# Side-chain changes in a nanobody against lactoylglutathione lyase

The target is lactoylglutathione lyase, an enzyme of methylglyoxal detoxification. Its binding site here consists of β-strands and adjoining loops, offering aromatic side chains and exposed backbone to a 117-residue nanobody.

Target sequence: MVLDHIGFNVSDFPASKAFYLQALAPLGIVVAAEGDGWVMFGRPGKPQFWIGSFGGVPGPIHIAFAADNREKVRQFHEAALAAGGKDNGPPGLREHYHPNYYGAFVIGPDGHNIEAVCHAPPA

Starting nanobody: QLQLVESGGGLVQAGGSLRLSCTASGSANLMGWFRQGPGKEREFVAVIDVAKGKTYYVDSVKGRFTISRDNAKNTLYLQMNSLKSEDTAVYYCAAFVVRGGWLEDYWGKGTRVTVSS

Backbone model:
């Protein structure tokens, strides 16, 4: 994995934390560390994605999270929509990227395009 | 550009104590300590919210470690008591600064702590 970590501020911290916690749970992503107005997501003790409320918000970005299999991509999409995200691409193949590119997209807080993607062929 | 310099690491017997220091060249929004044990990935230890003074710890060090800051000296401390062999690691000072909406992280070179039985 080339990207080690990423961090940015959000405009509504309680809403953003709730969205990511619910949307990313199917991918096995949990809170690694947290405090008042900030949270670091990843594996236990190993933060790789964090958000804060220290002022300023970047413009809309695109982030894709790796999923172990296609079912996890579908579960991500359902969870992200249930968390208040706006559908931006239902789970499915995007073969013009790669023969097994299976992804789903949701617009989350601050307008960010959040994706889960799996490259493994079906079992 | 923010520079962080750790000191205070060393060899200590299990049950002993050490105090780590980290001097910063400027201010940050969060400051903290992370550690990397032999053959392990870097992991969270403790963080202080610089503005609020509130502290946060990984469960495995609660009650044994205390993070603190001397605002006048721009110095972060980690008091480590009741040390265990699993605390053996390189300890890194970290600072998180907001720039243009992004949380930029700065790291020291680390200071080694070895806990012998």
């Amino acid at each position: 994995m080339v990207l080690d970590h990423i961090g940015f501020n959000v405009s509504d911290f309680p809403a953003s934390k709730a969205f990511y916690l619910q949307a990313l749970a199917p991918l096995g992503i949990v809170v690694a560390a947290e405090g008042d107005g900030w949270v670091m997501f990843g594996r236990p003790g190993k933060p790789q994605f964090w958000i804060g409320s220290f002022g300023g918000v970047p413009g809309p970005i695109h982030i894709a999270f790796a999923a172990d299999n296609r079912e996890k991509v579908r579960q991500f999409h359902e969870a992200a929509l249930a968390a208040g995200g706006k559908d931006n691409g239902p789970p499915g193949l995007r073969e013009h990227y790669h023969p097994n590119y299976y992804g789903a997209f949701v617009i989350g807080p601050d307008g960010h395009n959040i994706e889960a993607v799996c490259h493994a062929p079906p079992a | 550009q923010l520079q962080l310099v750790e000191s205070g690491g060393g060899l200590v017997q299990a049950g002993g104590s050490l105090r780590l220091s980290c001097t910063a060249s400027g201010s940050a929004n969060l400051m903290g300590w992370f550690r990397q044990g032999p053959g392990k990935e870097r992991e969270f230890v403790a963080v202080i919210d610089v503005a609020k003074g509130k502290t946060y710890y990984v469960d495995s060090v609660k009650g044994r470690f205390t993070i603190s800051r001397d605002n006048a000296k721009n110095t972060l401390y980690l008091q480590m008591n009741s040390l265990k062999s699993e605390d053996t690691a390189v300890y890194y000072c970290a600072a998180f600064v907001v720039r243009g909406g992004w949380l930029e992280d700065y790291w020291g070179k680390g200071t080694r702590v070895t806990v012998s039985s």

Every structure and binding outcome here comes from computation, not from experiment. Residues are numbered sequentially along each chain, not by an antibody scheme. Each variant is built on the running best, initially the starting nanobody, and compared with it.

## 1. p.Leu30Val and p.Phe96Ser

Binder Leu30 rests against target Trp38 and Phe54, and binder Phe96 against target Met40 and Trp50. The variant ranks far lower. It cannot be placed reliably, but shrinking both side chains probably removes important hydrophobic packing.

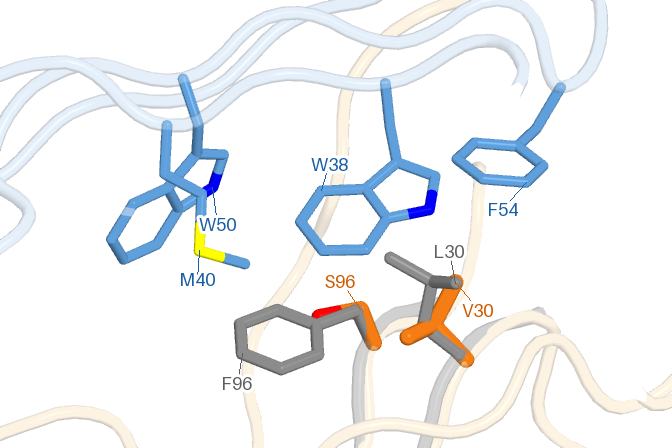
Changes p.Leu30Val and p.Phe96Ser overlaid on the earlier pose, with old side chains gray, new ones orange, and target Trp38, Met40, Trp50 and Phe54 blue. Dashes in these pictures mark polar contacts in a single prediction; the discussion ignores those that don't recur across predictions.

## 2. p.Gly101Arg and p.Trp102Tyr

Binder Gly101 hydrogen-bonds backbone to backbone with target Asn9, while binder Trp102 lies against target Ile6, Phe8, Pro58 and Ile61. Predicted binding is weaker. The new pose is uncertain, though tyrosine may cover this nonpolar patch less well than tryptophan.

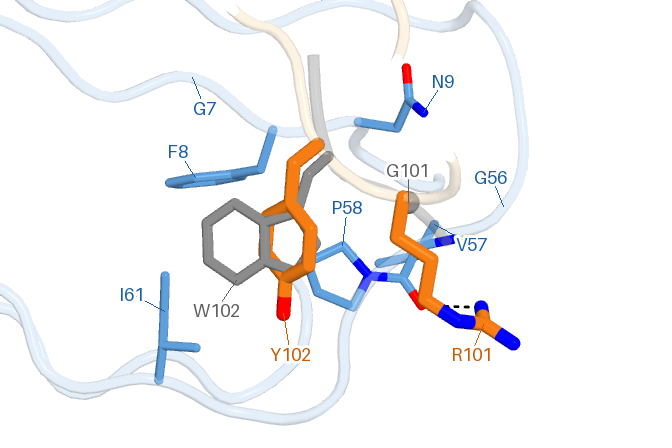
Changes p.Gly101Arg and p.Trp102Tyr with target Phe8, Asn9, Pro58 and Ile61.

## 3. p.Leu30Asp and p.Leu103Val

Binder Leu30 touches target Trp38 and Phe54. Binder Leu103 pairs its backbone with target Gly7 and also contacts target Phe8, Trp50, Ile51 and Phe54. By the score, this variant is far inferior. No dependable pose emerges; a charge among aromatic rings and a shorter side chain at 103 could each be costly.

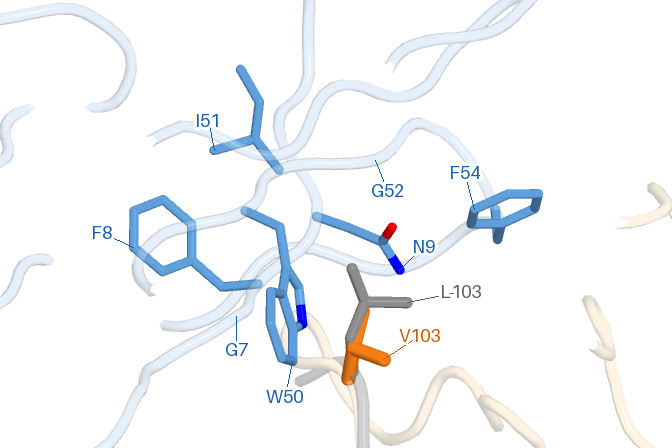
Change p.Leu103Val overlaid on the earlier pose, with target Gly7, Phe8, Trp50, Ile51 and Phe54.

## 4. p.Asp49Asn

Binder Asp49 only grazes target Asp36 and Phe54. With the neutral amide in its place, the design ranks lower. Its placement is unresolved, and the faint original contacts do not explain the loss.

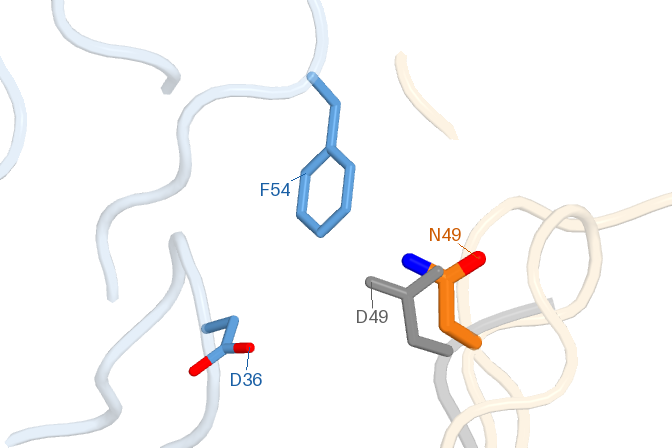
Change p.Asp49Asn with target Asp36 and Phe54.

## 5. p.Asp49Lys

The same binder aspartate, at the fringe of target Asp36 and Phe54, now gives way to a positive charge. Predicted binding is much weaker, and there is no trustworthy pose to inspect. A nearby target acid is evidently not enough to make lysine suitable; perhaps the aspartate supports the binder's own local structure.

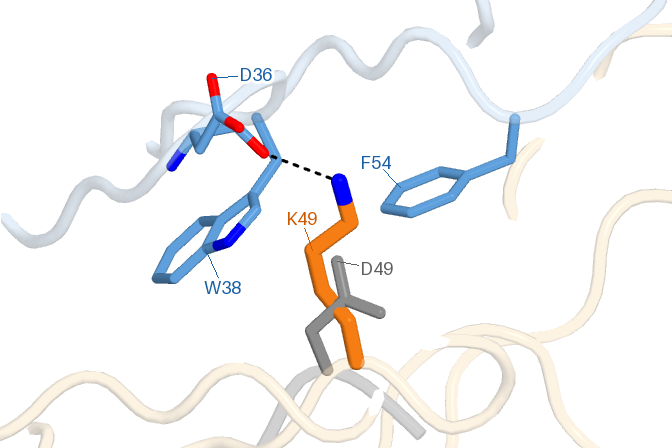
Change p.Asp49Lys with target Asp36, Trp38 and Phe54.

## 6. p.Leu103Phe

Binder Leu103 sits among target Gly7, Phe8, Trp50, Ile51 and Phe54. The phenylalanine variant ranks higher and becomes the running best. Phe103 keeps those contacts and the backbone bond to target Gly7, and also reaches target Gly52. Glycines leave room above a strand, which the ring probably fills better than leucine does.

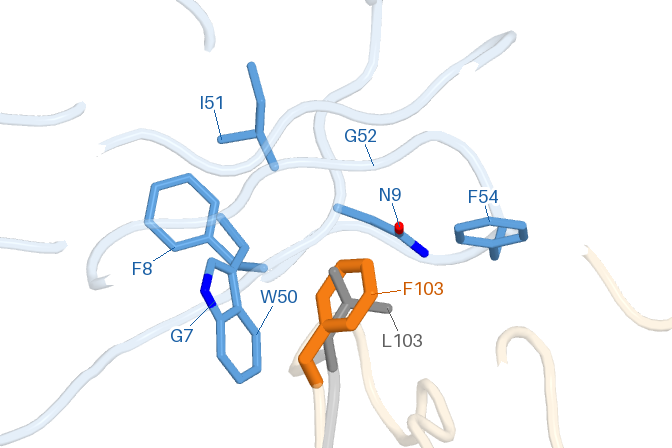
Change p.Leu103Phe with target Gly7, Phe8, Trp50, Gly52 and Phe54.

## 7. p.Lys52Asn and p.Tyr56Lys

Binder Lys52 forms a salt bridge with target Asp36. Binder Tyr56 hydrogen-bonds to that residue's backbone and lies along target Glu34, Gly35 and Trp38. The result is far inferior by the score. In the binder, Asn52 finds no stable partner across the interface and Lys56 touches only target Gly35. Losing both polar anchoring and aromatic packing likely loosens this edge of the site.

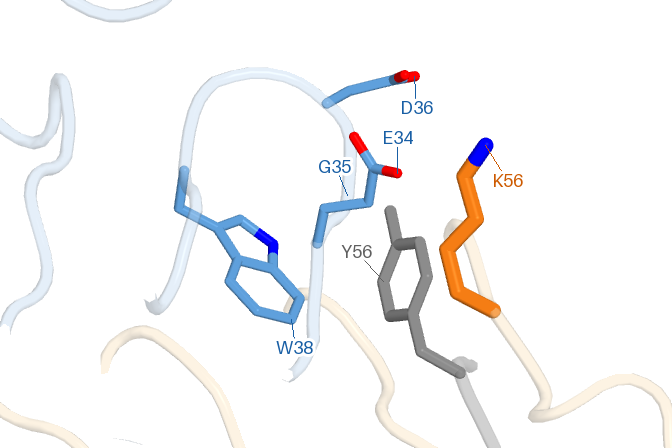
Change p.Tyr56Lys with target Glu34, Gly35, Asp36 and Trp38.

## 8. p.Val98Ser and p.Phe103Ile

Binder Val98 contacts target Asn9 and Phe54, while binder Phe103 spans target Gly7, Phe8, Trp50 through Gly52, and Phe54. Predicted binding is stronger, and both changes are carried forward.

Binder Ser98 hydrogen-bonds to target Asn9 while still touching Phe54. Binder Ile103 retains the ring's contacts, adding packing with target Asn9 and a bond from its own backbone to target Trp50. A hydroxyl plausibly suits the asparagine, and β-branched isoleucine favors a strand conformation, but neither change can be credited alone.

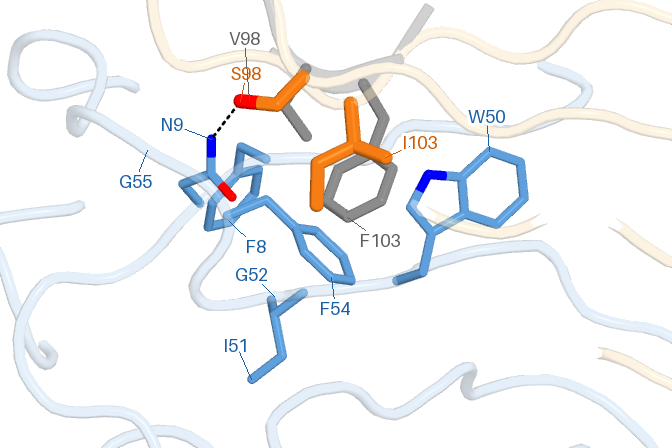
Changes p.Val98Ser and p.Phe103Ile with target Phe8, Asn9, Trp50 and Phe54.

## 9. p.Leu30Phe and p.Trp102Met

Binder Leu30 meets target Trp38 and Phe54, and binder Trp102 covers target Ile6, Phe8, Pro58 and Ile61. This pair ranks far lower. Phe30 keeps the same partners, but Met102 no longer reaches target Ile61.

Binder Phe34 gains contact with target Met40, while binder Asn29 leaves target Phe54. The backbone bonds from binder Phe44 and Ile103 to target Gly45 and Trp50, respectively, disappear. Flexible methionine may be a poor substitute for the broad indole, although Phe30 could contribute.

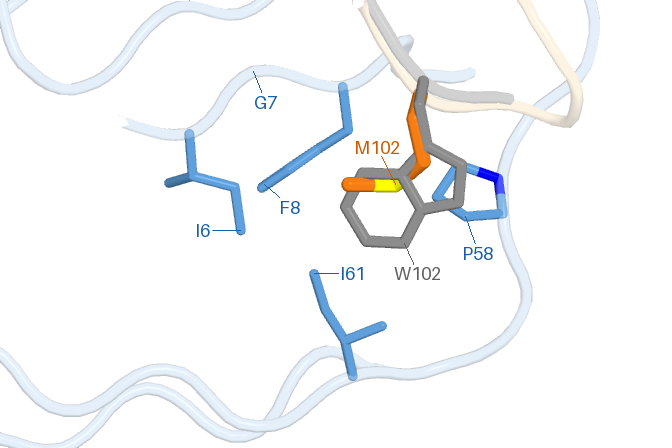
Change p.Trp102Met with target Ile6, Phe8, Pro58 and Ile61.

## 10. p.Ile103Tyr and p.Asp105Thr

Binder Ile103 bridges the target strands bearing Gly7 and Trp50. Binder Asp105 hydrogen-bonds to target His5 and leans on both it and Trp50. The variant is inferior by the score.

Tyr103 makes new hydrogen bonds to target Asn9 and the backbones of Phe8 and Gly52, but loses the Gly52 packing and the Trp50 bond. Thr105 keeps only target His5. Added hydrogen bonds may fail to repay the cost of taking a hydroxyl out of water.

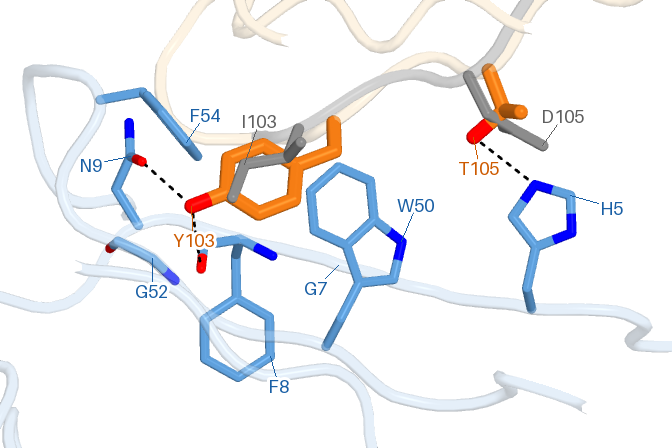
Changes p.Ile103Tyr and p.Asp105Thr with target His5, Phe8, Asn9, Trp50 and Gly52.

## 11. p.Gly101Met and p.Ile103Ser

Binder Gly101 and Ile103 pair with the backbones of target Asn9 and Gly7, and the isoleucine packs widely around target Phe8 and Trp50. Predicted binding becomes far weaker. Both pairings survive, and Met101 reaches target Gly56, Val57 and Pro58, but Ser103 contacts only target Gly7 and Trp50.

Among other shifts, binder Glu41 loses its salt bridge to target Lys46, and binder Asp105 approaches the like-charged target Asp4. Lost nonpolar bulk at 103 probably outweighs the new loop contacts.

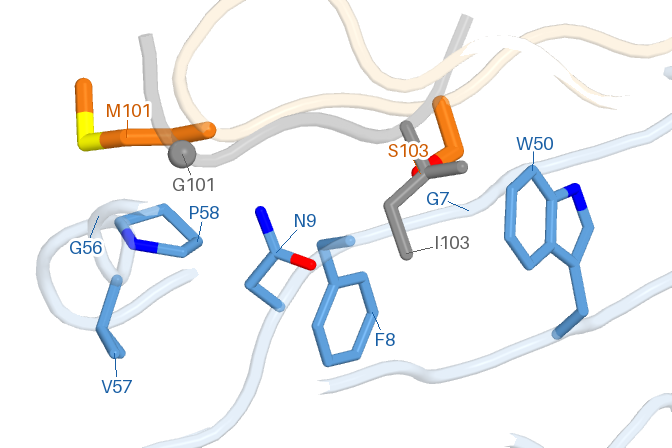
Changes p.Gly101Met and p.Ile103Ser with target Gly7, Asn9, Trp50, Val57 and Pro58.

## 12. p.Asp49Glu

Binder Asp49, in marginal contact with target Asp36, is lengthened by a methylene group. The design ranks lower. Glu49 hydrogen-bonds to target Trp38 and the Asp36 backbone, but brings its charge close to that acid, and binder Lys54 loses its salt bridge with target Asp36. The electrostatic cost seems to exceed the value of the new bonds.

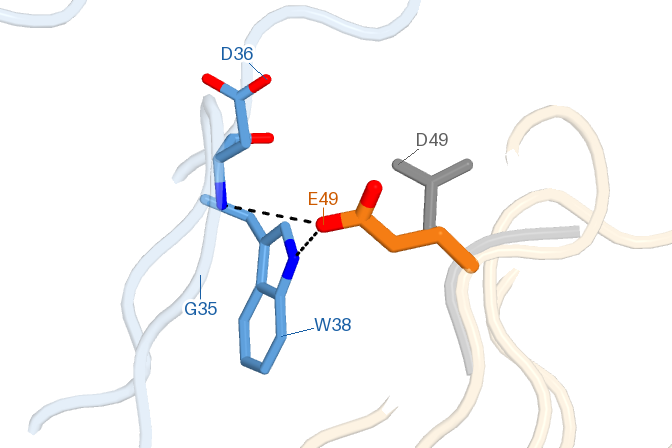
Change p.Asp49Glu with target Gly35, Asp36 and Trp38.

## 13. p.Phe96Asn and p.Asp105Glu

Binder Phe96 presses against target Met40 and Trp50, and binder Asp105 engages target His5 and Trp50. Predicted binding is weaker with these replacements. Asn96 hardly reaches its former partners, and Glu105 keeps target Trp50 but loses His5. Binder Phe44 loses its bond to target Gly45, and binder Ile103 slips off target Gly52. Reduced hydrophobic cover and the missing histidine bond are both plausible causes.

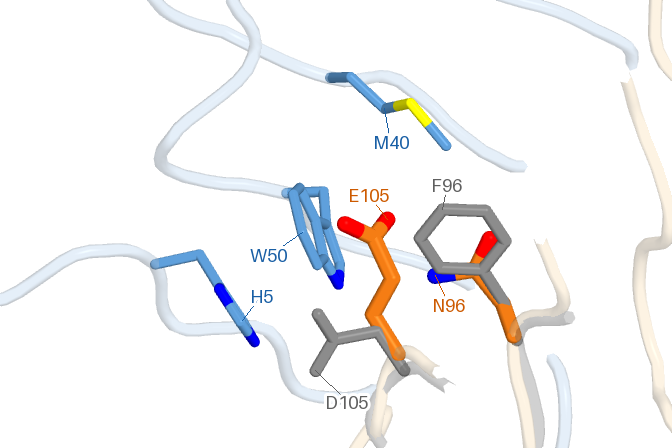
Changes p.Phe96Asn and p.Asp105Glu with target His5, Met40 and Trp50.

## 14. p.Trp102Phe and p.Ile103Ser

Binder Trp102 occupies the patch of target Ile6, Phe8, Pro58 and Ile61, while binder Ile103 lies across the strands around target Gly7 and Trp50. The variant falls far lower in the ranking. Phe102 misses target Ile6, and Ser103 again retains only target Gly7 and Trp50. Binder Glu41 and Ser98 also lose their salt bridge to target Lys46 and packing with target Phe54, respectively. Shrinking adjacent hydrophobic residues likely leaves the interface underfilled.

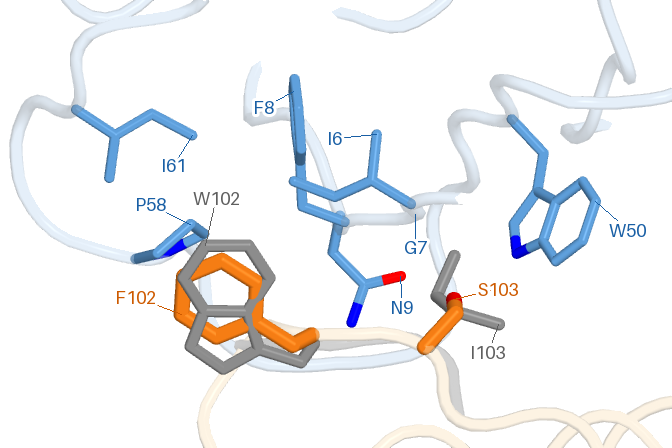
Changes p.Trp102Phe and p.Ile103Ser with target Ile6, Gly7, Phe8, Trp50 and Ile61.

## 15. p.Asn29Val and p.Asp105Ser

Binder Asn29 touches target Phe54, and binder Asp105 contacts target His5 and Trp50. This variant is superior by the score and takes over as the running best. Val29 stays on target Phe54, although binder Ser98 leaves it. Ser105 preserves the hydrogen bond to target His5 and the packing with Trp50.

With no new partners, the contacts do not explain the gain. Valine may suit the aromatic ring better, or neutral serine may be easier to bury than aspartate.

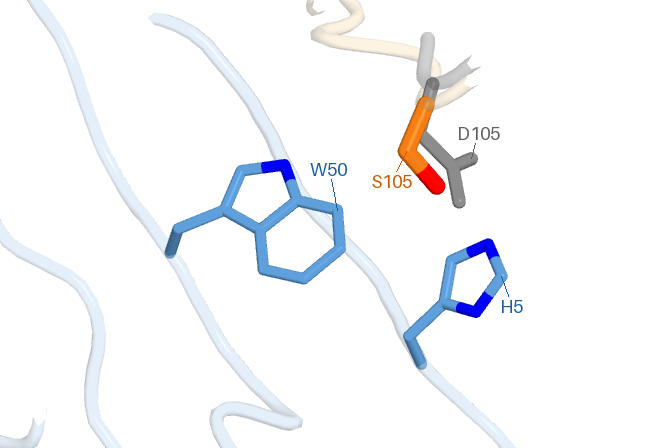
Change p.Asp105Ser with target His5 and Trp50.

## 16. p.Leu30Trp and p.Tyr56His

Binder Leu30 lies on target Trp38 and Phe54. Binder Tyr56 contacts target Gly35 and Trp38 and bonds to the Asp36 backbone. Predicted binding is essentially unchanged, so the running best stays.

Trp30 extends to target Met40 and Trp50, whereas His56 trades the tyrosine's contacts for target Ala33. Among other adjustments, binder Asp49 gains hydrogen bonds to target Asp36 and Trp38, and binder Ile103 loses target Gly52. Gains and losses may simply cancel.

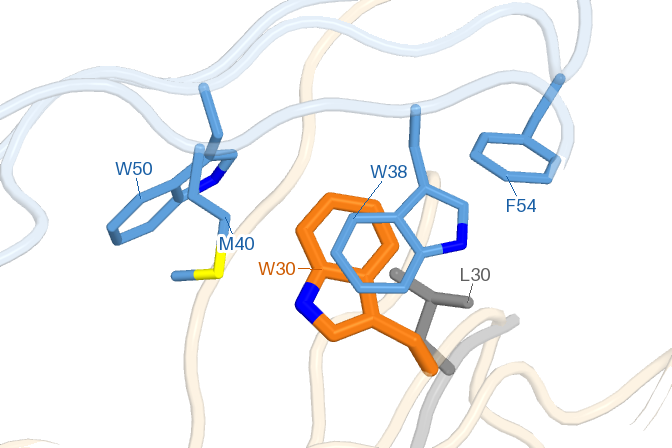
Change p.Leu30Trp with target Trp38, Met40, Trp50 and Phe54.

## The final design and what the target wants

Variant 15 is the overall best and ranks far higher than the start. Relative to that sequence, it carries p.Asn29Val, p.Val98Ser, p.Leu103Ile and p.Asp105Ser, and its interface is predicted with confidence.

Final nanobody: QLQLVESGGGLVQAGGSLRLSCTASGSAVLMGWFRQGPGKEREFVAVIDVAKGKTYYVDSVKGRFTISRDNAKNTLYLQMNSLKSEDTAVYYCAAFVSRGGWIESYWGKGTRVTVSS

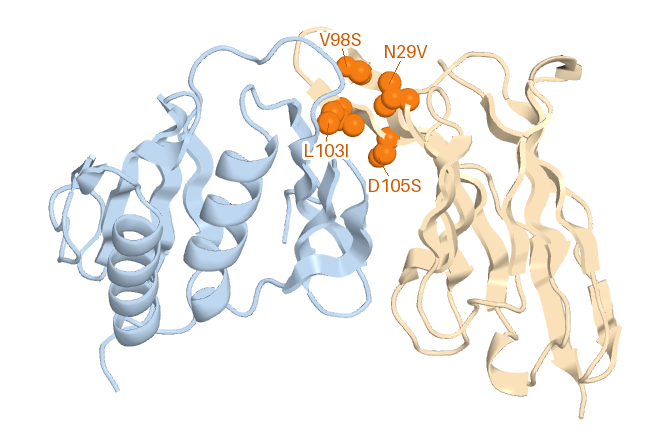
The whole final complex, with the target pale blue, the binder pale orange and side chains that differ from the start as orange spheres.

The predictions favor a binder loop that pairs its backbone, at positions 101 and 103, with target Asn9 and Gly7 and surrounds this pairing with hydrophobic bulk. That means tryptophan at 102, isoleucine or phenylalanine at 103, and phenylalanine at 96 over target Met40 and Trp50. Nonpolar binder residues at 29 and 30 cover target Phe54, while serines at 98 and 105 bond to target Asn9 and His5. Around target Asp36 and Trp38, the favored binder keeps Tyr56, Asp49 and a lysine for the salt bridge.

The predictions disfavor replacing binder Asp49 with asparagine, glutamate or especially lysine. On the less direct evidence of paired changes, they also argue against smaller side chains at 102, small polar ones at 96, serine, valine or tyrosine at 103, and giving up hydrophobic packing for extra hydrogen bonds.